Nanobody variants against a DUF4911 protein

The target is a DUF4911 domain-containing protein from Oxalobacteraceae. Its site consists of a helix, a neighbouring strand and the loop between them.

Target sequence: MHAFFHTRSAQSQHRARPPRPRACLMQLTVDSHAVTALRALVMRTCGDAMEFMRVEACDHGARVRVWLCVSRALAVQVMEAVMRALPGAEFGRLTPLAVRGAA

Starting nanobody (VHH), numbered sequentially along the chain: QLQLVETGGGLVKPGGSLRLSCVVSGFTFDVSLLAWVRQAPGKELEWVSSINTIFGKAYYEDSVKGRFTISTDNAKNTLYLQMSSLKPEDTAVYYCARSKGASLKGGYDHWGQGTQVTVSS

Predicted starting complex, target first:
């Protein structure tokens, strides 16, 4: 990952944690008319591996903001699928969640 | 505020190489595409290459694929375009640009000043 954007996950972690999938919170914004297509795309890409998806109307209902909690690998796959299928979408913040100690 | 400053343009002979740099200043948590876009004399803007700032995925226009390489250096907050096998047709002003959208060819909301590349005998 080329990191023009820095995360706070670079902090040292000295305590052992269980090995768990590393997760990110990925934000997307789409026009309201594209929400059904986005949901279908996310389900095809992520299936059971998605931790959760949160949806919020914005811009007076004209747009929808979406947060996906998925692994970094799945976030890449979602990004690529969105670029192919939903060119009007916008990417927002990618927030790393707590890093598990799987070395 | 996000600011983009290009350097590294110049005069080079056909078949030569040149590396362009774009120093990125400002900090953002947004997922975005950084791009090189060029404009030849009397021509419209032409997208050249993009890279995703978080995932490092690179994309190239067909005519430059295999000759140009886009990359980033996190420690220096710098985007690069390594150009090889340069042709007179590559002569243009090269701009560094940023897009938040999913489209490779649109939605650029920040631009640098441009750097001139001239490929000539």
């Amino acid at each position: 990952m080329h990191a023009f954007f820095h995360t706070r996950s670079a902090q040292s972690q000295h305590r052992a944690r269980p090995p768990r999938p590393r997760a990110c919170l990925m934000q997307l914004t789409v026009d309201s008319h594209a929400v059904t297509a986005l949901r279908a795309l996310v389900m095809r890409t992520c299936g059971d591996a998605m931790e959760f998806m949160r949806v919020e109307a914005c811009d007076h209902g004209a747009r929808v903001r979406v947060w996906l909690c998925v692994s970094r690998a799945l976030a890449v796959q979602v990004m690529e699928a969105v670029m192919r299928a939903l060119p009007g979408a916008e990417f927002g913040r990618l927030t790393p969640l707590a890093v598990r100690g799987a070395a | 505020q996000l600011q983009l400053v290009e350097t590294g343009g110049g005069l080079v002979k056909p078949g030569g190489s040149l590396r362009l740099s774009c120093v990125v200043s400002g900090f953002t948590f947004d997922v975005s595409l950084l791009a090189w876009v060029r404009q030849a004399p009397g021509k419209e803007l032409e997208w050249v290459s993009s890279i995703n700032t978080i995932f490092g995925k690179a994309y190239y226009e067909d005519s430059v694929k295999g000759r140009f390489t886009i990359s980033t250096d996190n420690a220096k907050n710098t985007l690069y375009l390594q150009m090889s096998s340069l042709k007179p047709e590559d002569t243009a002003v090269y701009y560094c640009a940023r897009s938040k959208g999913a489209s490779l060819k649109g939605g650029y909301d920040h631009w640098g000043q441009g750097t001139q590349v001239t490929v000539s005998s």

Every structure and outcome here is a computed prediction, and none has been tested by experiment.

On the target, M79, V82 and M83 of the helix form a hydrophobic surface with F91 and L94 of the strand, bordered by the acidic E80. The starting nanobody lays CDR2 mainly against the helix, while CDR1 and CDR3 make backbone hydrogen bonds along the strand. Each mutant alters only the nanobody, and is built from and compared with the best design so far, the incumbent.

N52I replaces a CDR2 asparagine that rests against the target's M79. Computed binding is essentially unchanged, and the start remains the incumbent. Isoleucine keeps the M79 contact, and the binder's Y59 gains a hydrogen bond to the target's E80. A hydrophobic side chain here does not seem sufficient in itself.

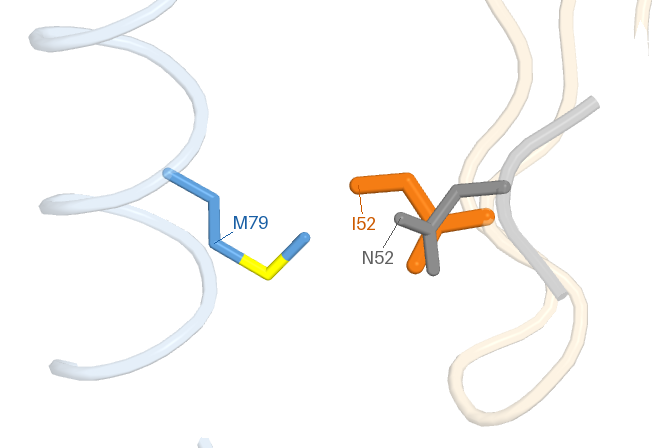
N52I beside the target's M79, with the old side chain gray, the new one orange and the target's residues blue. Dashes in these pictures mark polar contacts in a single prediction; the text goes by what most predictions agree on, which may be fewer bonds.

K100W changes a CDR3 lysine whose backbone bonds to that of the target's F91. The mutant ranks lower and cannot be placed reliably on the target. Tryptophan could in principle make the same backbone bond, so the contacts do not explain the loss.

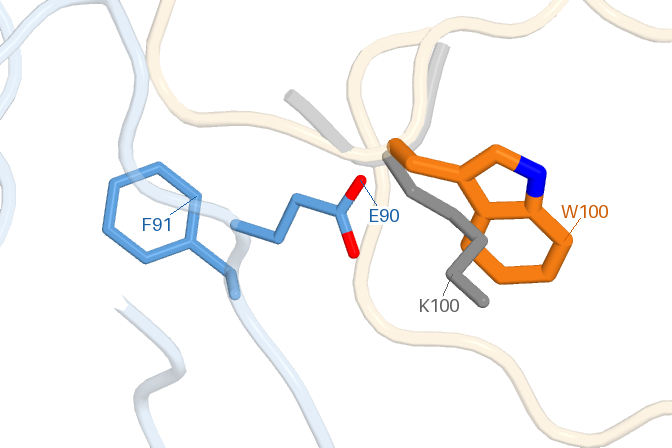
K100W with the target's E90 and F91.

F55P/K57R/A102F spans two loops. In CDR2, F55 covers the target's R72, A75, V76, M79 and L94, and K57 forms a salt bridge with its E80. In CDR3, A102 nestles among the target's V82, M83, P87 and F91, with a backbone bond to A89. Computed binding goes down, and no dependable complex emerges. Losing a broad aromatic contact or crowding the alanine's niche could each be responsible.

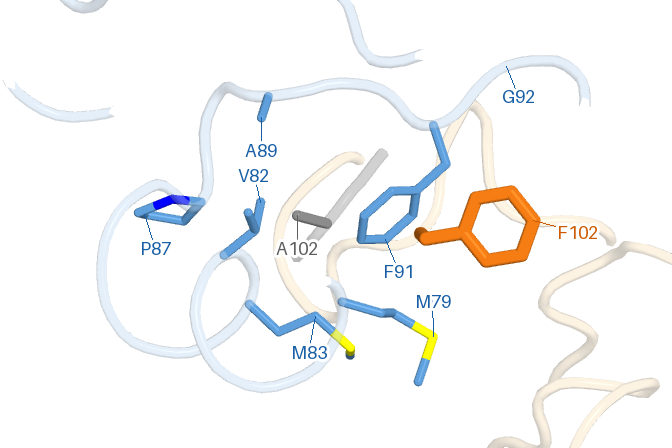
A102F among the target's M79, V82, M83, P87 and F91.

I54L/A102F pairs the same alanine replacement with a change at CDR2's I54, which touches the target's L94 and hydrogen bonds to R72 through its own backbone. The pair is expected to hurt, and its binding geometry is uncertain. Leucine is the milder substitution, so suspicion falls on phenylalanine, though neither is isolated.

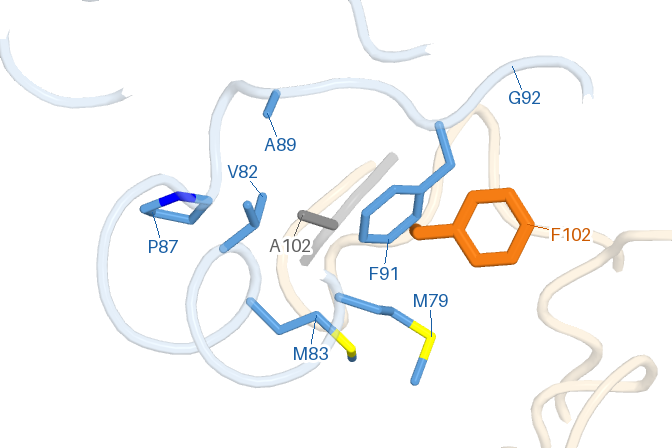
A102F with the target's V82, M83, A89 and F91.

I54G/A102M removes the side chain that meets the target's L94 and lengthens the one beside V82 and M83. This mutant also ranks lower, with no settled placement. Even flexible methionine may be too large for the niche, or glycine may loosen CDR2.

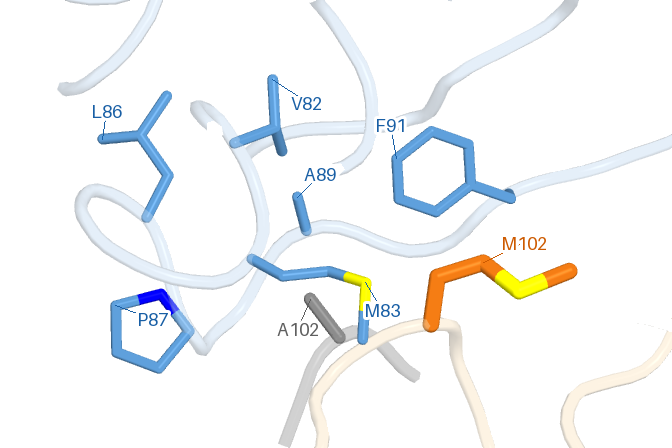
A102M near the target's V82, M83, L86 and F91.

F29M/F55W exchanges two phenylalanines, one in CDR1 against the target's R93 and the other spread over the helix and L94. Computed binding falls, and the new contacts cannot be read with confidence. Tryptophan may fit the helix poorly, but the loss could equally come from CDR1.

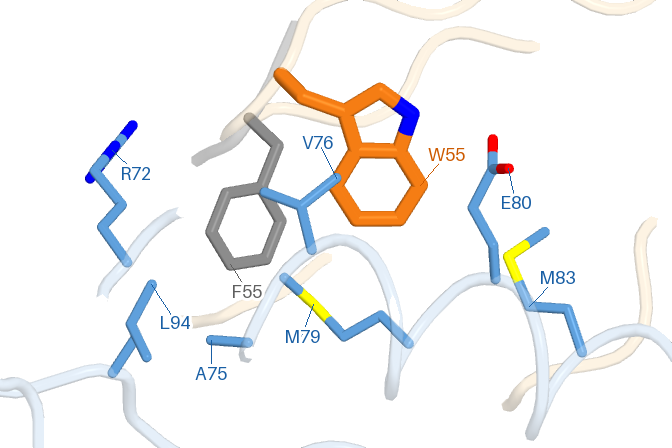
F55W with the target's R72, A75, V76, M79 and L94.

A102Y alters only the alanine enclosed by the target's V82, M83, P87 and F91. It ranks lower and yields no trustworthy arrangement. Here the position is isolated, and the likely reason is size: a space suited to a methyl group cannot take a ring without displacing the bonded backbone. That reading also fits the phenylalanine and methionine mutants.

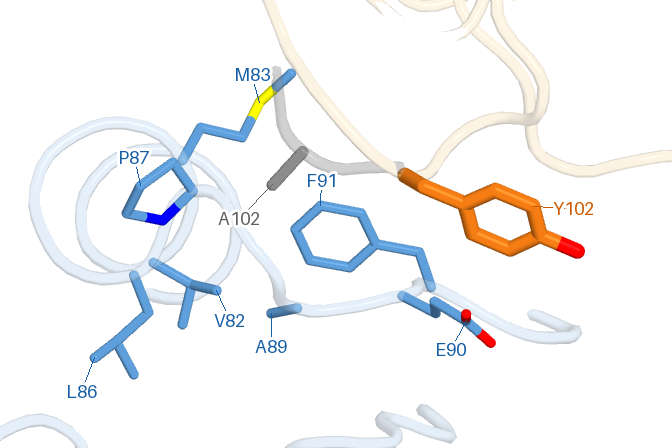
A102Y among the target's V82, M83, P87 and F91.

V31Q/N52W/A102R enlarges that alanine, the asparagine on the target's M79, and CDR1's V31, which touches the target's F91 and L94 and shares a backbone bond with G92. The combination is expected to hurt. Its placement is unresolved, but added bulk, two of the new side chains being polar, plausibly suits this close hydrophobic surface badly.

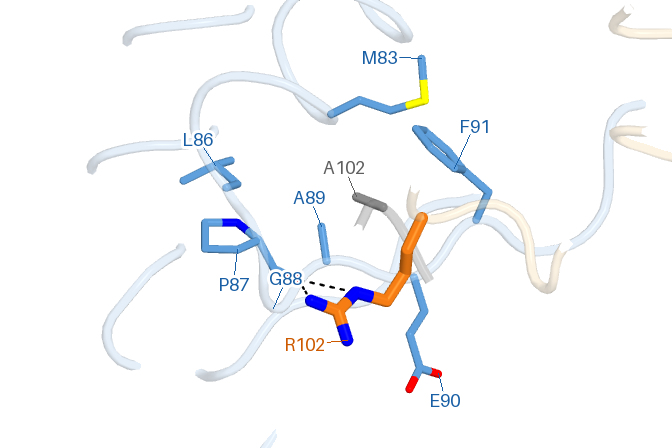
A102R with the target's M83, P87, E90 and F91.

In D30S/V31A/T53V, the binder's D30 only grazes the target's G92 and R93, V31 lies on the strand, and T53 in CDR2 has no lasting contact. Computed binding drops, leaving no clear bound structure. Trimming valine may cost contact with the target's F91, although the other mutations could alter loop shape.

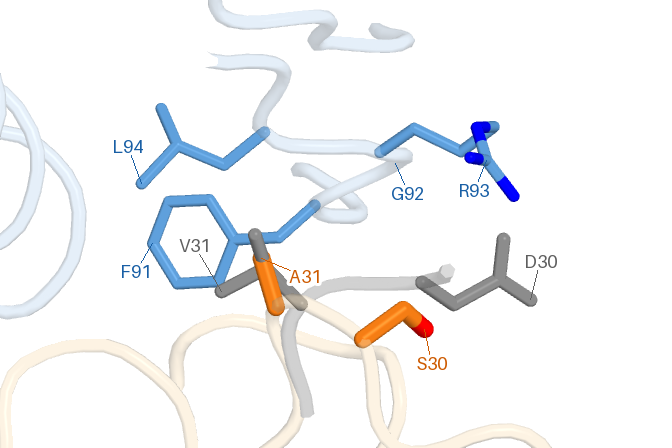
V31A and D30S along the target's F91, G92, R93 and L94.

I54R puts a long, charged side chain in place of the isoleucine that contacts the target's L94 and R72. It ranks below the incumbent, and where the arginine would sit is unclear. In this version of CDR2, it may be unable to make up for isoleucine's hydrophobic contact.

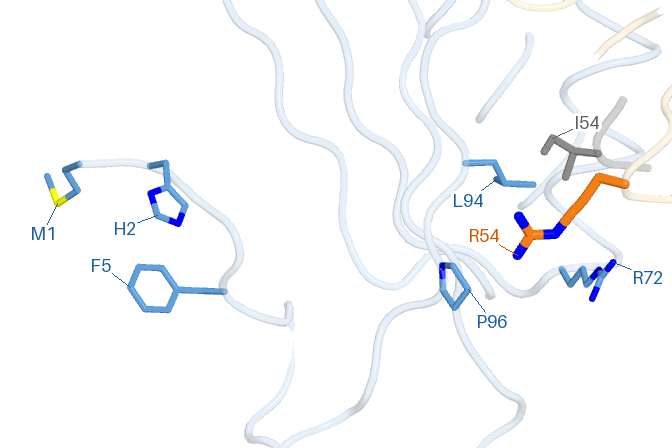
I54R with the target's R72, L94 and P96.

F55M/Y59I removes two CDR2 rings, the phenylalanine across the helix and a tyrosine against the target's M83. The change is expected to hurt, and the complex is poorly defined. Both replacements are hydrophobic, which suggests that shape, or tyrosine's hydroxyl, matters too.

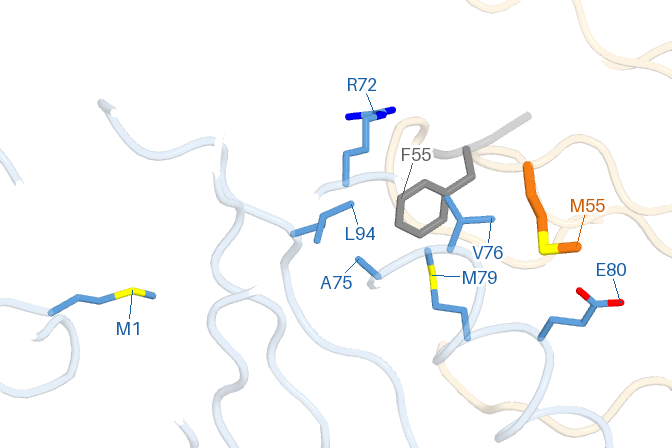
F55M beside the target's R72, A75, V76, M79 and L94.

V31T/L33D/G56K changes the valine on the strand, a CDR1 leucine against the target's M83, and a CDR2 glycine with no persistent contact. Computed binding goes down, with no reliable geometry to inspect. Burying aspartate's charge against methionine is a likely cost, though it cannot be separated from the other two mutations.

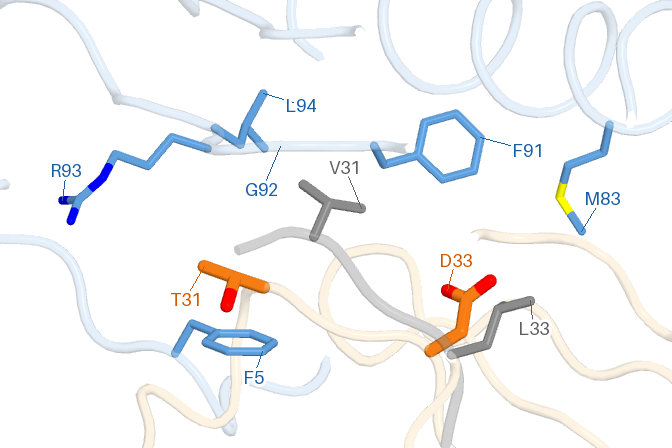
V31T and L33D with the target's M83, F91, G92 and L94.

G101T gives a side chain to a CDR3 glycine that brushes the target's A89, E90 and F91. The mutant ranks higher and becomes the incumbent. Threonine adds only a light touch on the target's P87, so contacts explain little. It may instead restrict the loop between K100 and A102, both of which bond to the target's backbone.

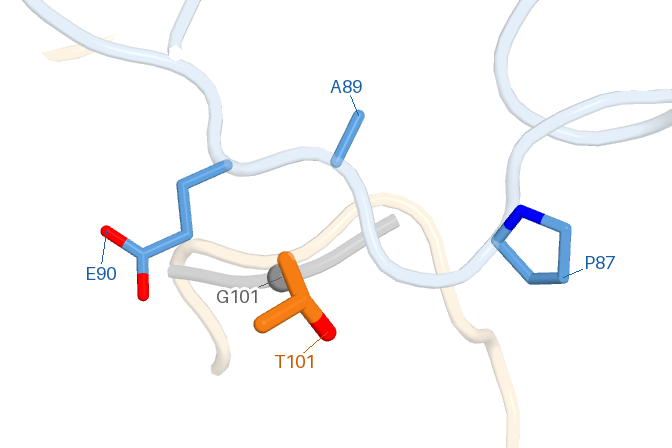
G101T near the target's P87, A89 and E90.

L33I/F55H/T101S alters the leucine on the target's M83, the phenylalanine on the helix and the new threonine beside the target's loop. It ranks lower than the G101T incumbent and has no convincing placement. Histidine is more polar than phenylalanine and may suit the helix less well, but any of the three could contribute.

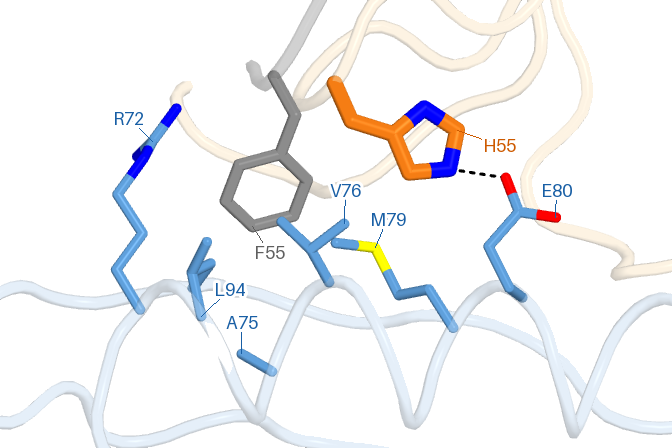
F55H with the target's R72, A75, V76, M79 and L94.

N52L/I54R/K57R reworks CDR2, where the incumbent's N52 meets the target's M79, I54 meets its L94, and K57 pairs with its E80. Computed binding rises sharply, and all three mutations are carried forward. L52 reaches the target's F91 as well as M79. R54 lies against the target's L94 and hydrogen bonds to that residue's backbone, while its own backbone bonds to R72. R57 keeps the salt bridge and adds contact with the target's V76. Elsewhere, the binder's V31 and L33 gain contacts with M79 and F91 respectively, and its Y59 hydrogen bonds to E80.

Recall that I54R alone ranks lower, that K57R appears in a lower-ranked mutant, and that N52I makes no real difference. The gain may therefore depend on these residues fitting together, or on T101 being present, and no single mutation can take the credit.

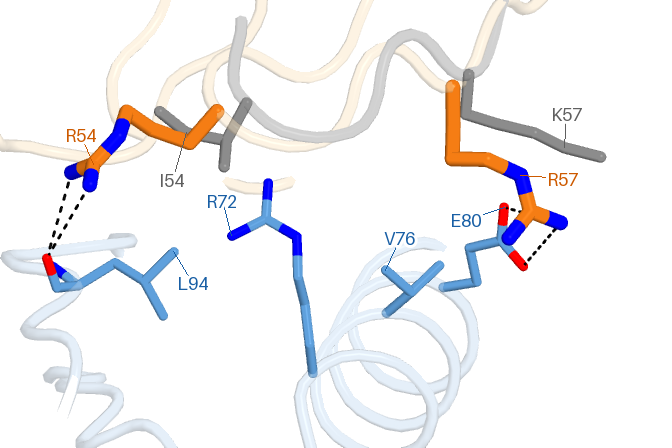
I54R and K57R with the target's R72, V76, E80 and L94.

F29Q/S103Y changes a phenylalanine that now only skims the target's R93 and L94, and a CDR3 serine that touches its P87 and shares a backbone bond with it. The pair is expected to help and is kept. Both new residues have the same partners as before, so the contacts give no clear reason. Tyrosine may cover the proline ring more fully, or glutamine may better suit a lightly engaged edge position.

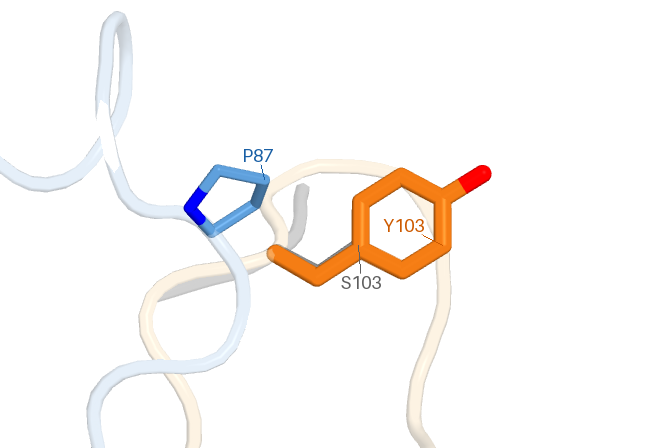
S103Y beside the target's P87.

The best design overall is F29Q/N52L/I54R/K57R/G101T/S103Y, which ranks far above the start and has a confidently predicted interface.

Final sequence: QLQLVETGGGLVKPGGSLRLSCVVSGFTQDVSLLAWVRQAPGKELEWVSSILTRFGRAYYEDSVKGRFTISTDNAKNTLYLQMSSLKPEDTAVYYCARSKTAYLKGGYDHWGQGTQVTVSS

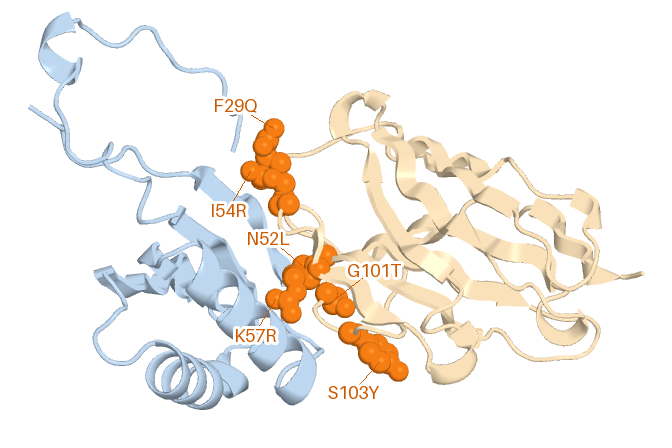
The final complex, with the target pale blue, the binder pale orange and side chains that differ from the start as orange spheres.

The predictions favor a binder that covers the target's M79, M83 and F91 with aliphatic side chains, here V31, L33, L52 and L104, and lays F55 across the helix. Backbone hydrogen bonds from the binder's V31, K100, A102 and Y103 secure the target's strand and loop. Within CDR3, they favor a small alanine at 102 and threonine over glycine at 101. At the rim, R57 and Y59 supply polar partners for the target's E80. Arginine at 54 is favored only in the company of L52, R57 and T101, and Q29 and Y103 are supported only as a pair.

The predictions argue most directly against bulk at binder position 102 and tryptophan at 100. On the weaker evidence of combined mutations, they also discourage replacing F55, shrinking V31, or bringing polar side chains to positions 31 and 33.